# Varying an antibody Fv against a RelE/ParE family toxin

The target is a type II toxin-antitoxin system RelE/ParE family toxin from Pseudomonadota: MRIEWSDEAQLDLVDIQSWIEQSNPRAAETLRAAIASGVGRLSQAPHAFPQGRVVGTREYVVHPNYILIYSIDATVVTVLRLLHARRQYP

The starting Fv, with VH and VL each numbered sequentially, is: VH: EVQLVESGGGLVQPGGSLRLSCAASGFTISNYYMHWVRQAPGKGLEWVASIDIDLGLISYADSVKGRFTISADTSKNTAYLQMNSLRAEDTAVYYCARGLDSSSYSGKAMAYWGQGTLVTVSS VL: DIQMTQSPSSLSASVGDRVTITCRASQSIRSYLAWYQQKPGKAPKLLIYSASSLQSGVPSRFSGSRSGTDFTLTISSLQPEDFATYYCQQGFRLPLTFGQGTKVEIK

Co-folded model of the target and the binder:
Amino acid sequence: MRIEWSDEAQLDLVDIQSWIEQSNPRAAETLRAAIASGVGRLSQAPHAFPQGRVVGTREYVVHPNYILIYSIDATVVTVLRLLHARRQYP
Amino acid sequence: EVQLVESGGGLVQPGGSLRLSCAASGFTISNYYMHWVRQAPGKGLEWVASIDIDLGLISYADSVKGRFTISADTSKNTAYLQMNSLRAEDTAVYYCARGLDSSSYSGKAMAYWGQGTLVTVSS
Amino acid sequence: DIQMTQSPSSLSASVGDRVTITCRASQSIRSYLAWYQQKPGKAPKLLIYSASSLQSGVPSRFSGSRSGTDFTLTISSLQPEDFATYYCQQGFRLPLTFGQGTKVEIK
Repeated sequence: MRIEWSDEAQLDLVDIQSWIEQSNPRAAETLRAAIASGVGRLSQAPHAFPQGRVVGTREYVVHPNYILIYSIDATVVTVLRLLHARRQYP
Repeated sequence: EVQLVESGGGLVQPGGSLRLSCAASGFTISNYYMHWVRQAPGKGLEWVASIDIDLGLISYADSVKGRFTISADTSKNTAYLQMNSLRAEDTAVYYCARGLDSSSYSGKAMAYWGQGTLVTVSS
Repeated sequence: DIQMTQSPSSLSASVGDRVTITCRASQSIRSYLAWYQQKPGKAPKLLIYSASSLQSGVPSRFSGSRSGTDFTLTISSLQPEDFATYYCQQGFRLPLTFGQGTKVEIK
């Protein structure tokens, strides 16, 4: 299935990556790889992960500290948020 | 050595189509943001489109949405810009550019640029 | 959209002068600002990224700074090869946007 990113999810990615990269560039690269791998799994098996806390969403722990929040529509998977696992949500 | 070589520019009538190519060497394009930026004669720089292949991130300027398609072929290490329904205001030198690092946070700063390819849309 | 407003539009200066170009964002872009140099007939060249970080191979006479949404490119001692047009670009939010450019002429 095709992957799209919401505006908010794009900002989440920038915020997280830029924060980590300032102090630990290797950890930022590792996280990016984990997210890319996770997006690949969502494209192939979008229903494989648990239904989320918000109706109509699903949650994928892409990294021990980070969760992708996404939704599925007919032909597209939308990444809605990328959040730190300990962050209050919704 | 990082190199980007654009090709596919030329003269085309309004409503026509062109496909631009950006052949990359010295790096793997799936690891970086790839951008298209254009510059009309005597004018400033205008961002057109960006792609991050591995993250599935694709974005377009409003002026080209629905008419242009950015894509990439990782087996050829080449990015593309398919331009349809061309208009006179699309006349510009089109640059291909690569982000600074892997696409973690600063990939939207454009560290490496090709030489540009001229697209002229005229009747 | 985030507008980037450069000033001045052009300036003339002598070799050895300190030159300052400013760029203002219409809303916060944090430090996601880049500066480019472009000479006639050439592609842009990245000078500064992340507001103040000097790109590899760029002479140390170039520097960048941030104060809120105001960003400054400084050339500490202008050289003949610095004749060019300079652009700022925000990389914080889509669409990515450039300033209109500042042409620097050497007297």

All structures and outcomes here are computed, with each effect judged by comparing predicted interfaces rather than by measurement.

## The loops near target R32

Variant 1 changes S to I at VH position 30, in CDR-H1, where the serine grazes target R32. True or false: this strengthens predicted binding.

Result: False; predicted binding gets weaker, and the starting design remains the running best. The variant cannot be placed reliably on the target, so there are no contacts to explain the loss.

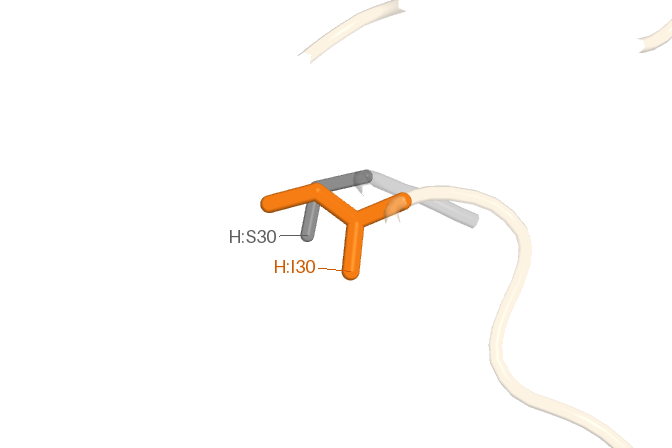
S to I at VH position 30, with no target residue near enough to draw; close-ups show old side chains in gray, new ones in orange and target residues in blue. In every panel, a dashed line is a polar contact in that particular model; some don't hold up in repeat predictions, and the text doesn't count them.

Variant 2 changes the same serine, S to R at VH position 30. What is that likely to do to binding?

Result: Likely enhance it, and this becomes the running best. VH R30 makes no steady target contact, but VH S102 gains a backbone hydrogen bond to target R32. The benefit may be indirect, through how the loops sit.

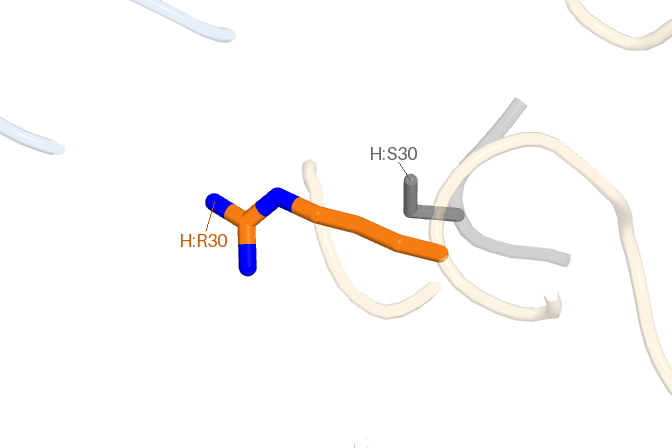
S to R at VH position 30, with no target residue near enough to draw.

Variant 3 changes D to G at VH position 54, in CDR-H2. In the running best, this aspartate only skims target R32, A36 and V39. Does the replacement help or hurt?

Result: Neither, by prediction, and it is not kept. Glycine still skims R32 and A36. VH R30 and VH S103 gain hydrogen bonds to target R32 and E21, while VH D101 nears the like-charged E21 and contacts with target W5, V14 and S18 are lost. These shifts may roughly cancel.

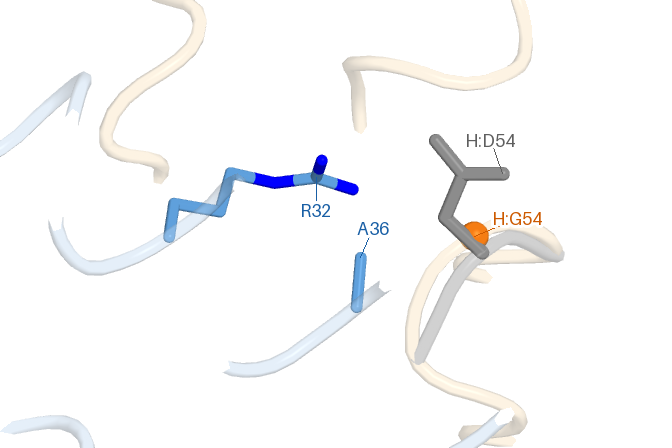
D to G at VH position 54, with target R32 and A36.

## CDR-H3 and its neighbours along the target helix

Variant 4 combines G to E at VH position 56, S to A at VH position 102, S to I at VH position 106 and F to Y at VL position 92. In that order, the old residues graze target I3 and W5, make a backbone hydrogen bond to R32, hydrogen-bond to E21 and rest against V14. Gain, loss, or wash?

Result: A predicted loss, so none is kept. VH E56 lies against target I3 and V39, and VL Y92 shifts to L11. The bonds from VH positions 102 and 106 disappear, as does one between VL R30 and target S18. Lost bonds and a charge beside hydrophobic residues are both plausible costs.

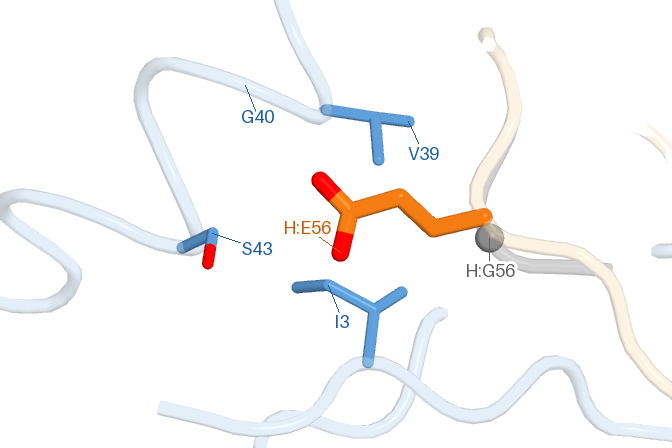
G to E at VH position 56, with target I3, V39, G40 and S43.

Variant 5 changes S to Y at VH position 104, where the serine hydrogen-bonds to target E21. Suppose there is budget only for variants predicted to improve binding. Does this one qualify?

Result: It doesn't; predicted binding goes down, and the running best stands. The ring covers target L13, V14 and Q17, while neighbouring VH Y105 gains contacts with E21 and the V14 backbone. The serine's bond is gone, and two adjacent tyrosines may fit awkwardly here.

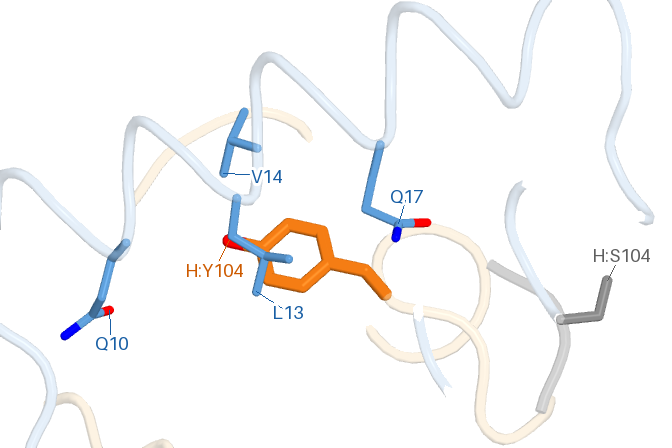
S to Y at VH position 104, with target Q10, L13, V14 and Q17 and the old binder overlaid on the new pose.

Variant 6 combines G to W at VH position 56, S to T at VH position 102, Y to N at VH position 105 and L to S at VL position 94. The old residues respectively graze target I3 and W5, make a backbone hydrogen bond to R32, lie against V14 and Q17, and brush Q10. Is predicted binding impaired?

Result: Not at all; it is enhanced, and all four replacements enter the running best. VH W56 spreads across target R2, I3, V39 and S43, and VH N105 hydrogen-bonds to the V14 backbone. VH T102 and VL S94 keep their predecessors' contacts. Burying hydrophobic surface and adding a hydrogen bond could both help, but neither is isolated.

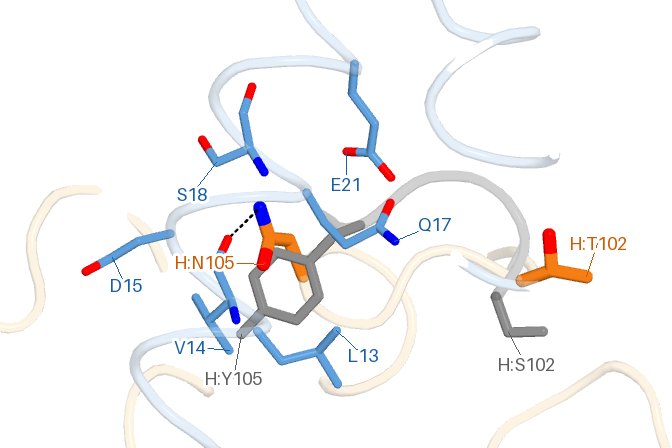
Y to N at VH position 105 and S to T at VH position 102, with target L13, V14, D15, Q17, S18 and E21 and the old binder overlaid on the new pose.

Variant 7 changes T to M at VH position 102 and S to D at VH position 104. The threonine makes a backbone hydrogen bond to target R32, and the serine now just brushes Q17. True or false: this pair strengthens predicted binding.

Result: False; predicted binding gets much weaker, and the pair is dropped. VH M102 keeps the bond, but VH D104 only skims target V14, Q17 and S18. VH N105 loses its bond to V14, and CDR-H2 loses contacts with R2 and W5. An acid may be ill suited to a helix already carrying D15 and E21, though methionine could share the blame.

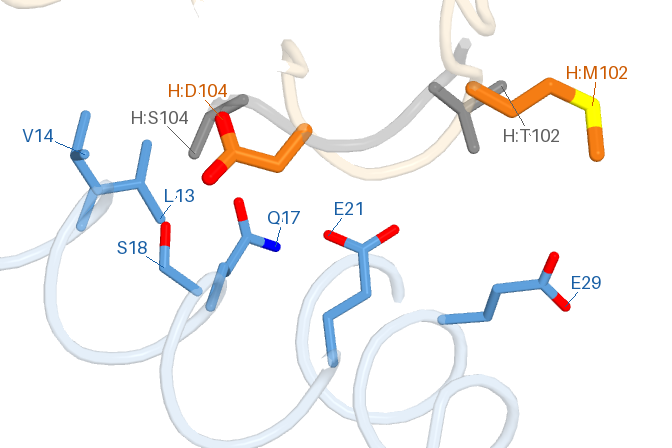
T to M at VH position 102 and S to D at VH position 104, with target L13, V14, Q17, S18, E21 and E29.

Variant 8 pairs S to Y at VH position 104 with Y to M at VL position 32. The serine brushes target Q17, and the VL tyrosine rests on S18. What is the pair likely to do to binding?

Result: Likely enhance it, and both join the running best. VH Y104 covers target L13, V14, Q17 and S18 and makes a backbone hydrogen bond to E21, while VL M32 touches only lightly. VH N105 trades its bond to V14 for bonds to E21 and the S18 backbone, and VH T102 loses its bond to R32. The same tyrosine hurt in variant 5, so context matters: smaller residues at VH 105 and VL 32 may now leave it room.

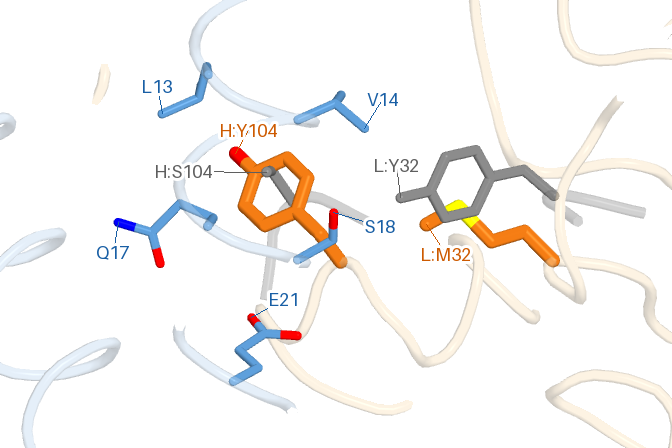
S to Y at VH position 104 and Y to M at VL position 32, with target L13, V14, Q17, S18 and E21.

## CDR-H2 around target W5

Variant 9 changes L to F at VH position 55. The leucine nestles against target W5, I35 and A36 and makes a backbone hydrogen bond to W5. Does the replacement help or hurt?

Result: It hurts predicted binding badly, and leucine stays. Phenylalanine keeps those contacts and also reaches target L13 and R32, so lost contacts are not the explanation. The rigid ring may be too bulky for this space between strand and helix.

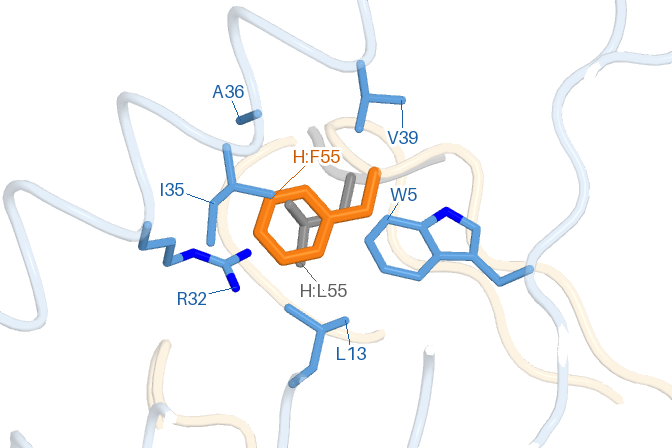
L to F at VH position 55, with target W5, L13, R32, I35, A36 and V39.

Variant 10 changes L to E at VH position 57, where the leucine lies against target W5 and Q10. Gain, loss, or wash?

Result: A large predicted loss, and it is discarded. No dependable binding arrangement emerges. Burying a carboxylate against tryptophan would probably cost hydration without supplying a charged partner.

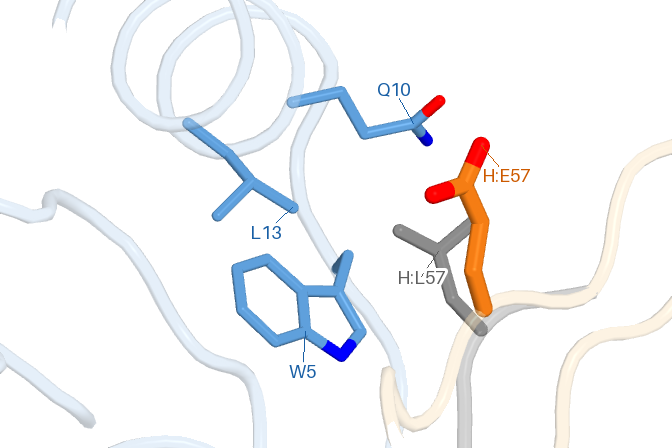
L to E at VH position 57, overlaid on the earlier pose with target W5, Q10 and L13.

Variant 11 combines L to F at VH position 55, L to R at VH position 57, N to D at VH position 105 and R to S at VL position 30. The leucines both contact target W5, the asparagine bonds to S18 and E21, and the arginine forms a salt bridge with D15 and a hydrogen bond to S18. If only predicted improvements make the budget, does this qualify?

Result: It doesn't; predicted binding falls steeply, and nothing is kept. The complex is too uncertain for contacts to be read. VH F55 is already harmful alone, and the other replacements may compound that by disturbing both hydrophobic and polar anchors.

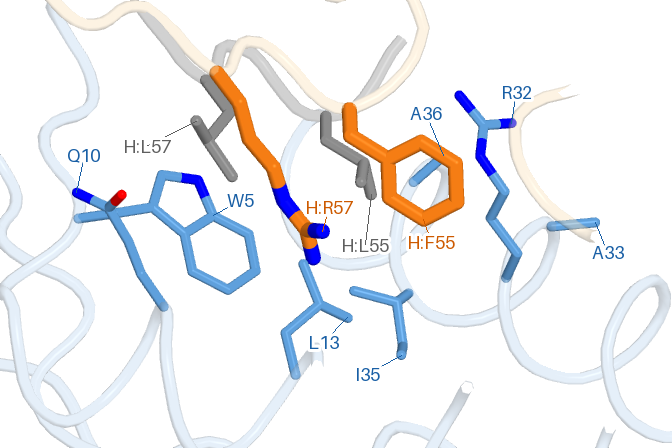
L to R at VH position 57 and L to F at VH position 55, overlaid on the earlier pose with target W5, Q10, L13, R32, A33, I35 and A36.

## The polar edge and the hydrophobic patch

Variant 12 changes N to L at VH position 31 and N to H at VH position 105. The first has no steady target contact, while the second bonds to target E21 and the S18 backbone. Is predicted binding impaired?

Result: Yes, severely, and the running best stands. VH H105 merely rests on target V14, and the bonds from VH S103 and VH Y104 to E21 and from VL R30 to S18 also vanish. New bonds from VH L31 and VH Y104 to target R32, and from VH Y104 to Q17, apparently cannot compensate.

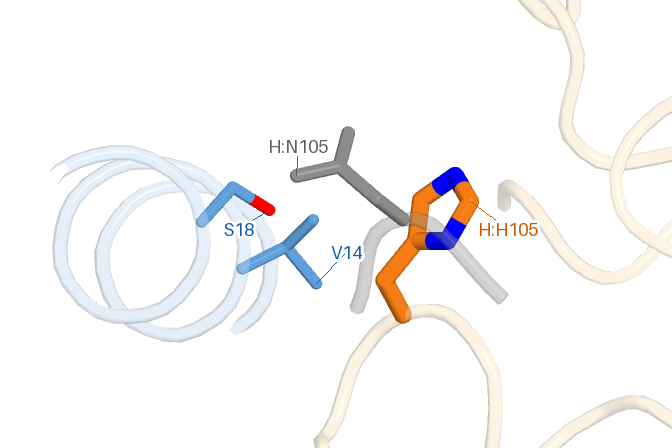
N to H at VH position 105, with target V14 and S18 and the old binder overlaid on the new pose.

Variant 13 combines D to E at VH position 54, T to R at VH position 102, R to H at VL position 30 and F to G at VL position 92. At this stage the aspartate forms a salt bridge with target R32, the threonine leans on R32, the arginine holds D15 and S18, and the phenylalanine covers V14. True or false: the set strengthens predicted binding.

Result: False; predicted binding weakens, and the set is dropped. VH E54 preserves the salt bridge, but VH R102 brings positive charge beside target R32. VL H30 has no steady contact, and VL G92 scarcely reaches V14. Repulsion and the lost VL contacts could each contribute.

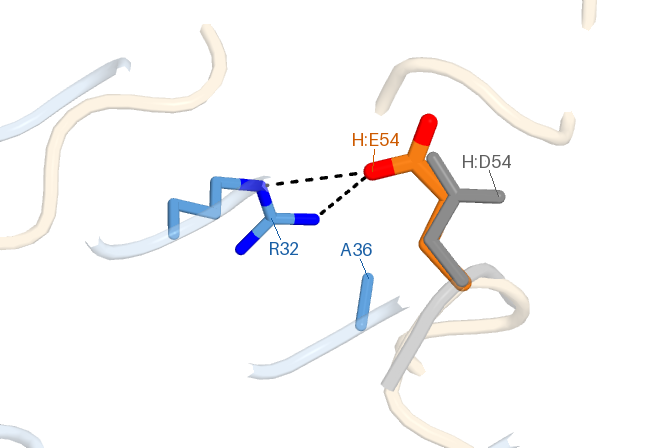
D to E at VH position 54, with target R32 and A36.

Variant 14 changes L to F at VH position 57, the leucine against target W5 and Q10. What is that likely to do to binding?

Result: Likely diminish it greatly, so leucine stays. The ring retains both contacts and adds target L13, which leaves the drop unexplained by contacts alone. Since glutamate also fares poorly here, the site seems to need leucine's shape as well as its hydrophobicity.

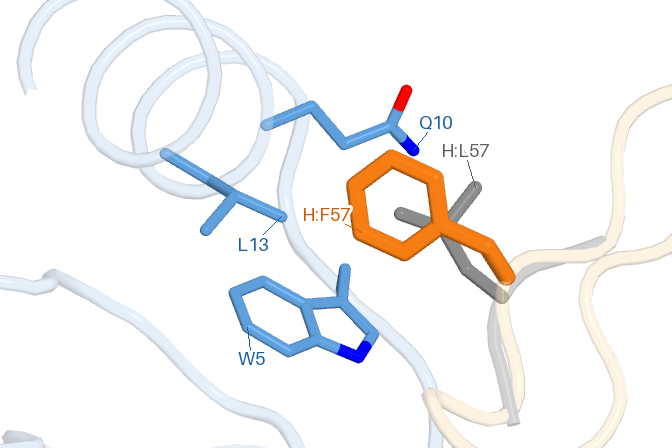
L to F at VH position 57, with target W5, Q10 and L13.

Variant 15 combines R to S at VH position 30, W to D at VH position 56, T to Y at VH position 102 and G to S at VL position 91. The tryptophan covers target I3, V39 and S43, the threonine leans on R32, and the other two have no steady contact. Does the set help or hurt?

Result: It hurts predicted binding badly, and none is kept. VH D56 reaches only target I3, VH Y102 adds a backbone hydrogen bond to R32, and neither serine engages steadily. Uncovering the hydrophobic patch is a plausible cause, as is undoing the gain from variant 2.

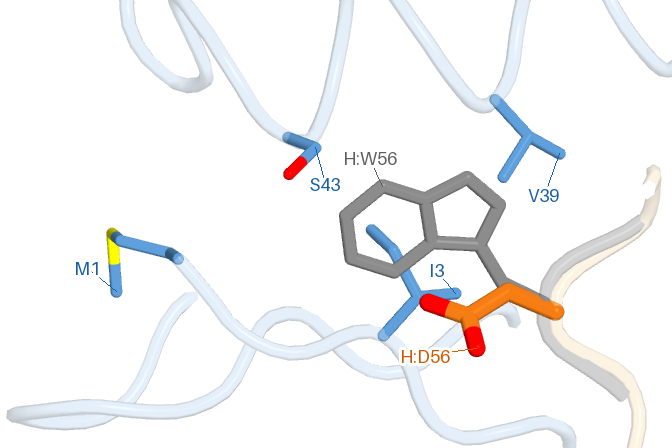
W to D at VH position 56, with target M1, I3, V39 and S43.

Variant 16 combines D to E at VH position 54, W to G at VH position 56, Y to I at VH position 104 and M to Y at VL position 32. The old residues respectively pair with target R32, cover I3, V39 and S43, span the helix from L13 to E21, and graze V14 and S18. Gain, loss, or wash?

Result: A predicted loss, leaving the running best unchanged. VH E54 keeps the salt bridge, and VL Y32 rests on target S18 and bonds to E21. However, VH G56 only grazes I3 and W5, VH I104 covers just L13 and Q17, and the bonding of VH N105 shifts toward V14. Losing the two large aromatic surfaces in VH probably outweighs the gains.

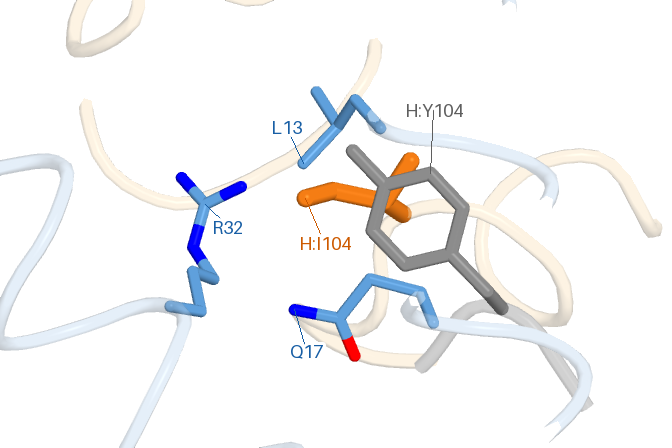
Y to I at VH position 104, with target L13, Q17 and R32 and the old binder overlaid on the new pose.

Variant 17 changes N to H at VH position 105 and S to A at VL position 94. The asparagine bonds to target S18 and E21, and the serine brushes Q10. On a budget reserved for predicted improvements, does the pair qualify?

Result: It doesn't; predicted binding drops sharply, and the pair is rejected. VH H105 only skims target V14, S18 and E21, and VL A94 has no steady contact. VH Y104, VL R30 and VL F92 also lose contacts with this helix. The resemblance to variant 12 points to histidine, although it is never tried alone.

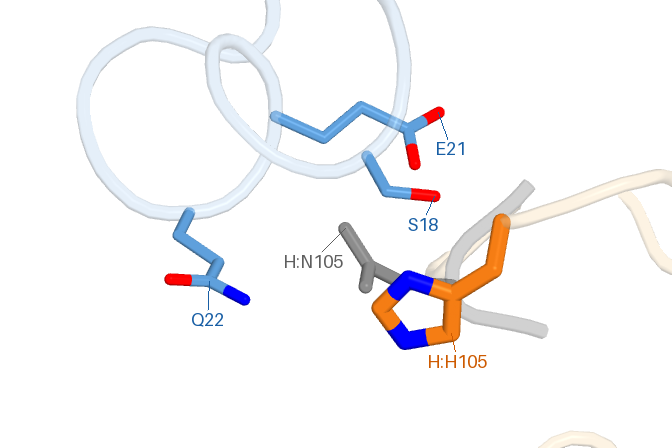
N to H at VH position 105, with target S18, E21 and Q22.

Variant 18 changes N to Y at VH position 105 and R to N at VL position 93. The asparagine bonds to target S18 and E21, and the arginine lies along L11. Is predicted binding impaired?

Result: Yes, severely, and neither is kept. VH Y105 rests on target S18 without the hydrogen bonds, VL N93 hardly reaches L11, and VL R30 loses its bond to S18. A ring probably cannot reproduce the small amide's bonding, though the VL replacement may also cost something.

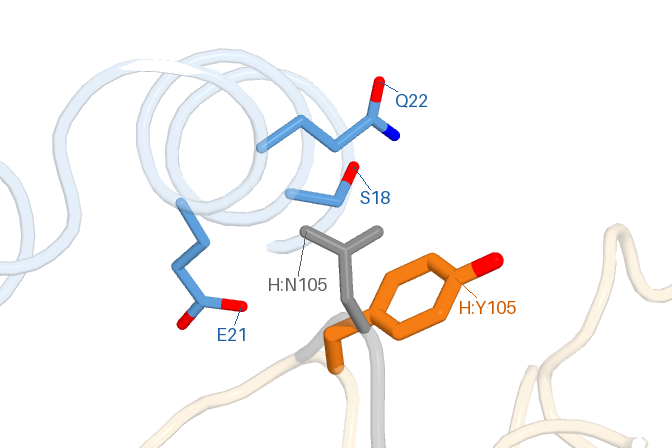
N to Y at VH position 105, with target S18, E21 and Q22.

## The whole interface

The overall best is variant 8, which has a confidently modelled interface and is predicted to bind far better than the start. It carries VH R30, W56, T102, Y104 and N105, together with VL M32 and S94.

Its sequence is: VH: EVQLVESGGGLVQPGGSLRLSCAASGFTIRNYYMHWVRQAPGKGLEWVASIDIDLWLISYADSVKGRFTISADTSKNTAYLQMNSLRAEDTAVYYCARGLDTSYNSGKAMAYWGQGTLVTVSS VL: DIQMTQSPSSLSASVGDRVTITCRASQSIRSMLAWYQQKPGKAPKLLIYSASSLQSGVPSRFSGSRSGTDFTLTISSLQPEDFATYYCQQGFRSPLTFGQGTKVEIK

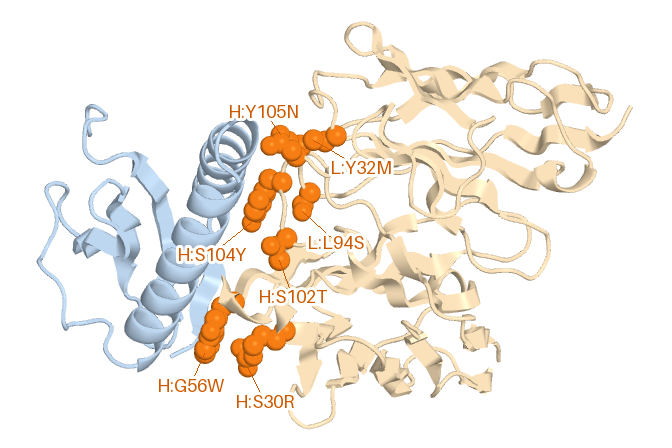
The final complex, with the target in pale blue, the binder in pale orange and side chains that differ from the start as orange spheres.

Around target W5, the predictions favor leucine at VH positions 55 and 57. Phenylalanine at either position, or glutamate at 57, is costly even as a lone replacement. Next door, they favor a broad aromatic at VH position 56 to cover target I3, V39 and S43, although that evidence comes from combined replacements.

Along the target helix, they favor tyrosine at VH position 104 together with a small amide at VH position 105 that bonds to S18 and E21. The tyrosine's benefit depends on its surroundings, and every variant that replaces the asparagine fares much worse. VH S103 also bonds to target E21, while VL R30 pairs with D15, VL F92 covers V14 and VL R93 lies along L11.

Target R32 is met by the acids VH D52 and VH D54, though the first is never varied and the second is dispensable in an earlier design. Arginine at VH position 30 is favored, apparently indirectly. Overall, the predictions argue against charges on the hydrophobic patch, positive charge at VH position 102, rings at VH position 105 beside VH Y104, and extra bulk where leucine already fits.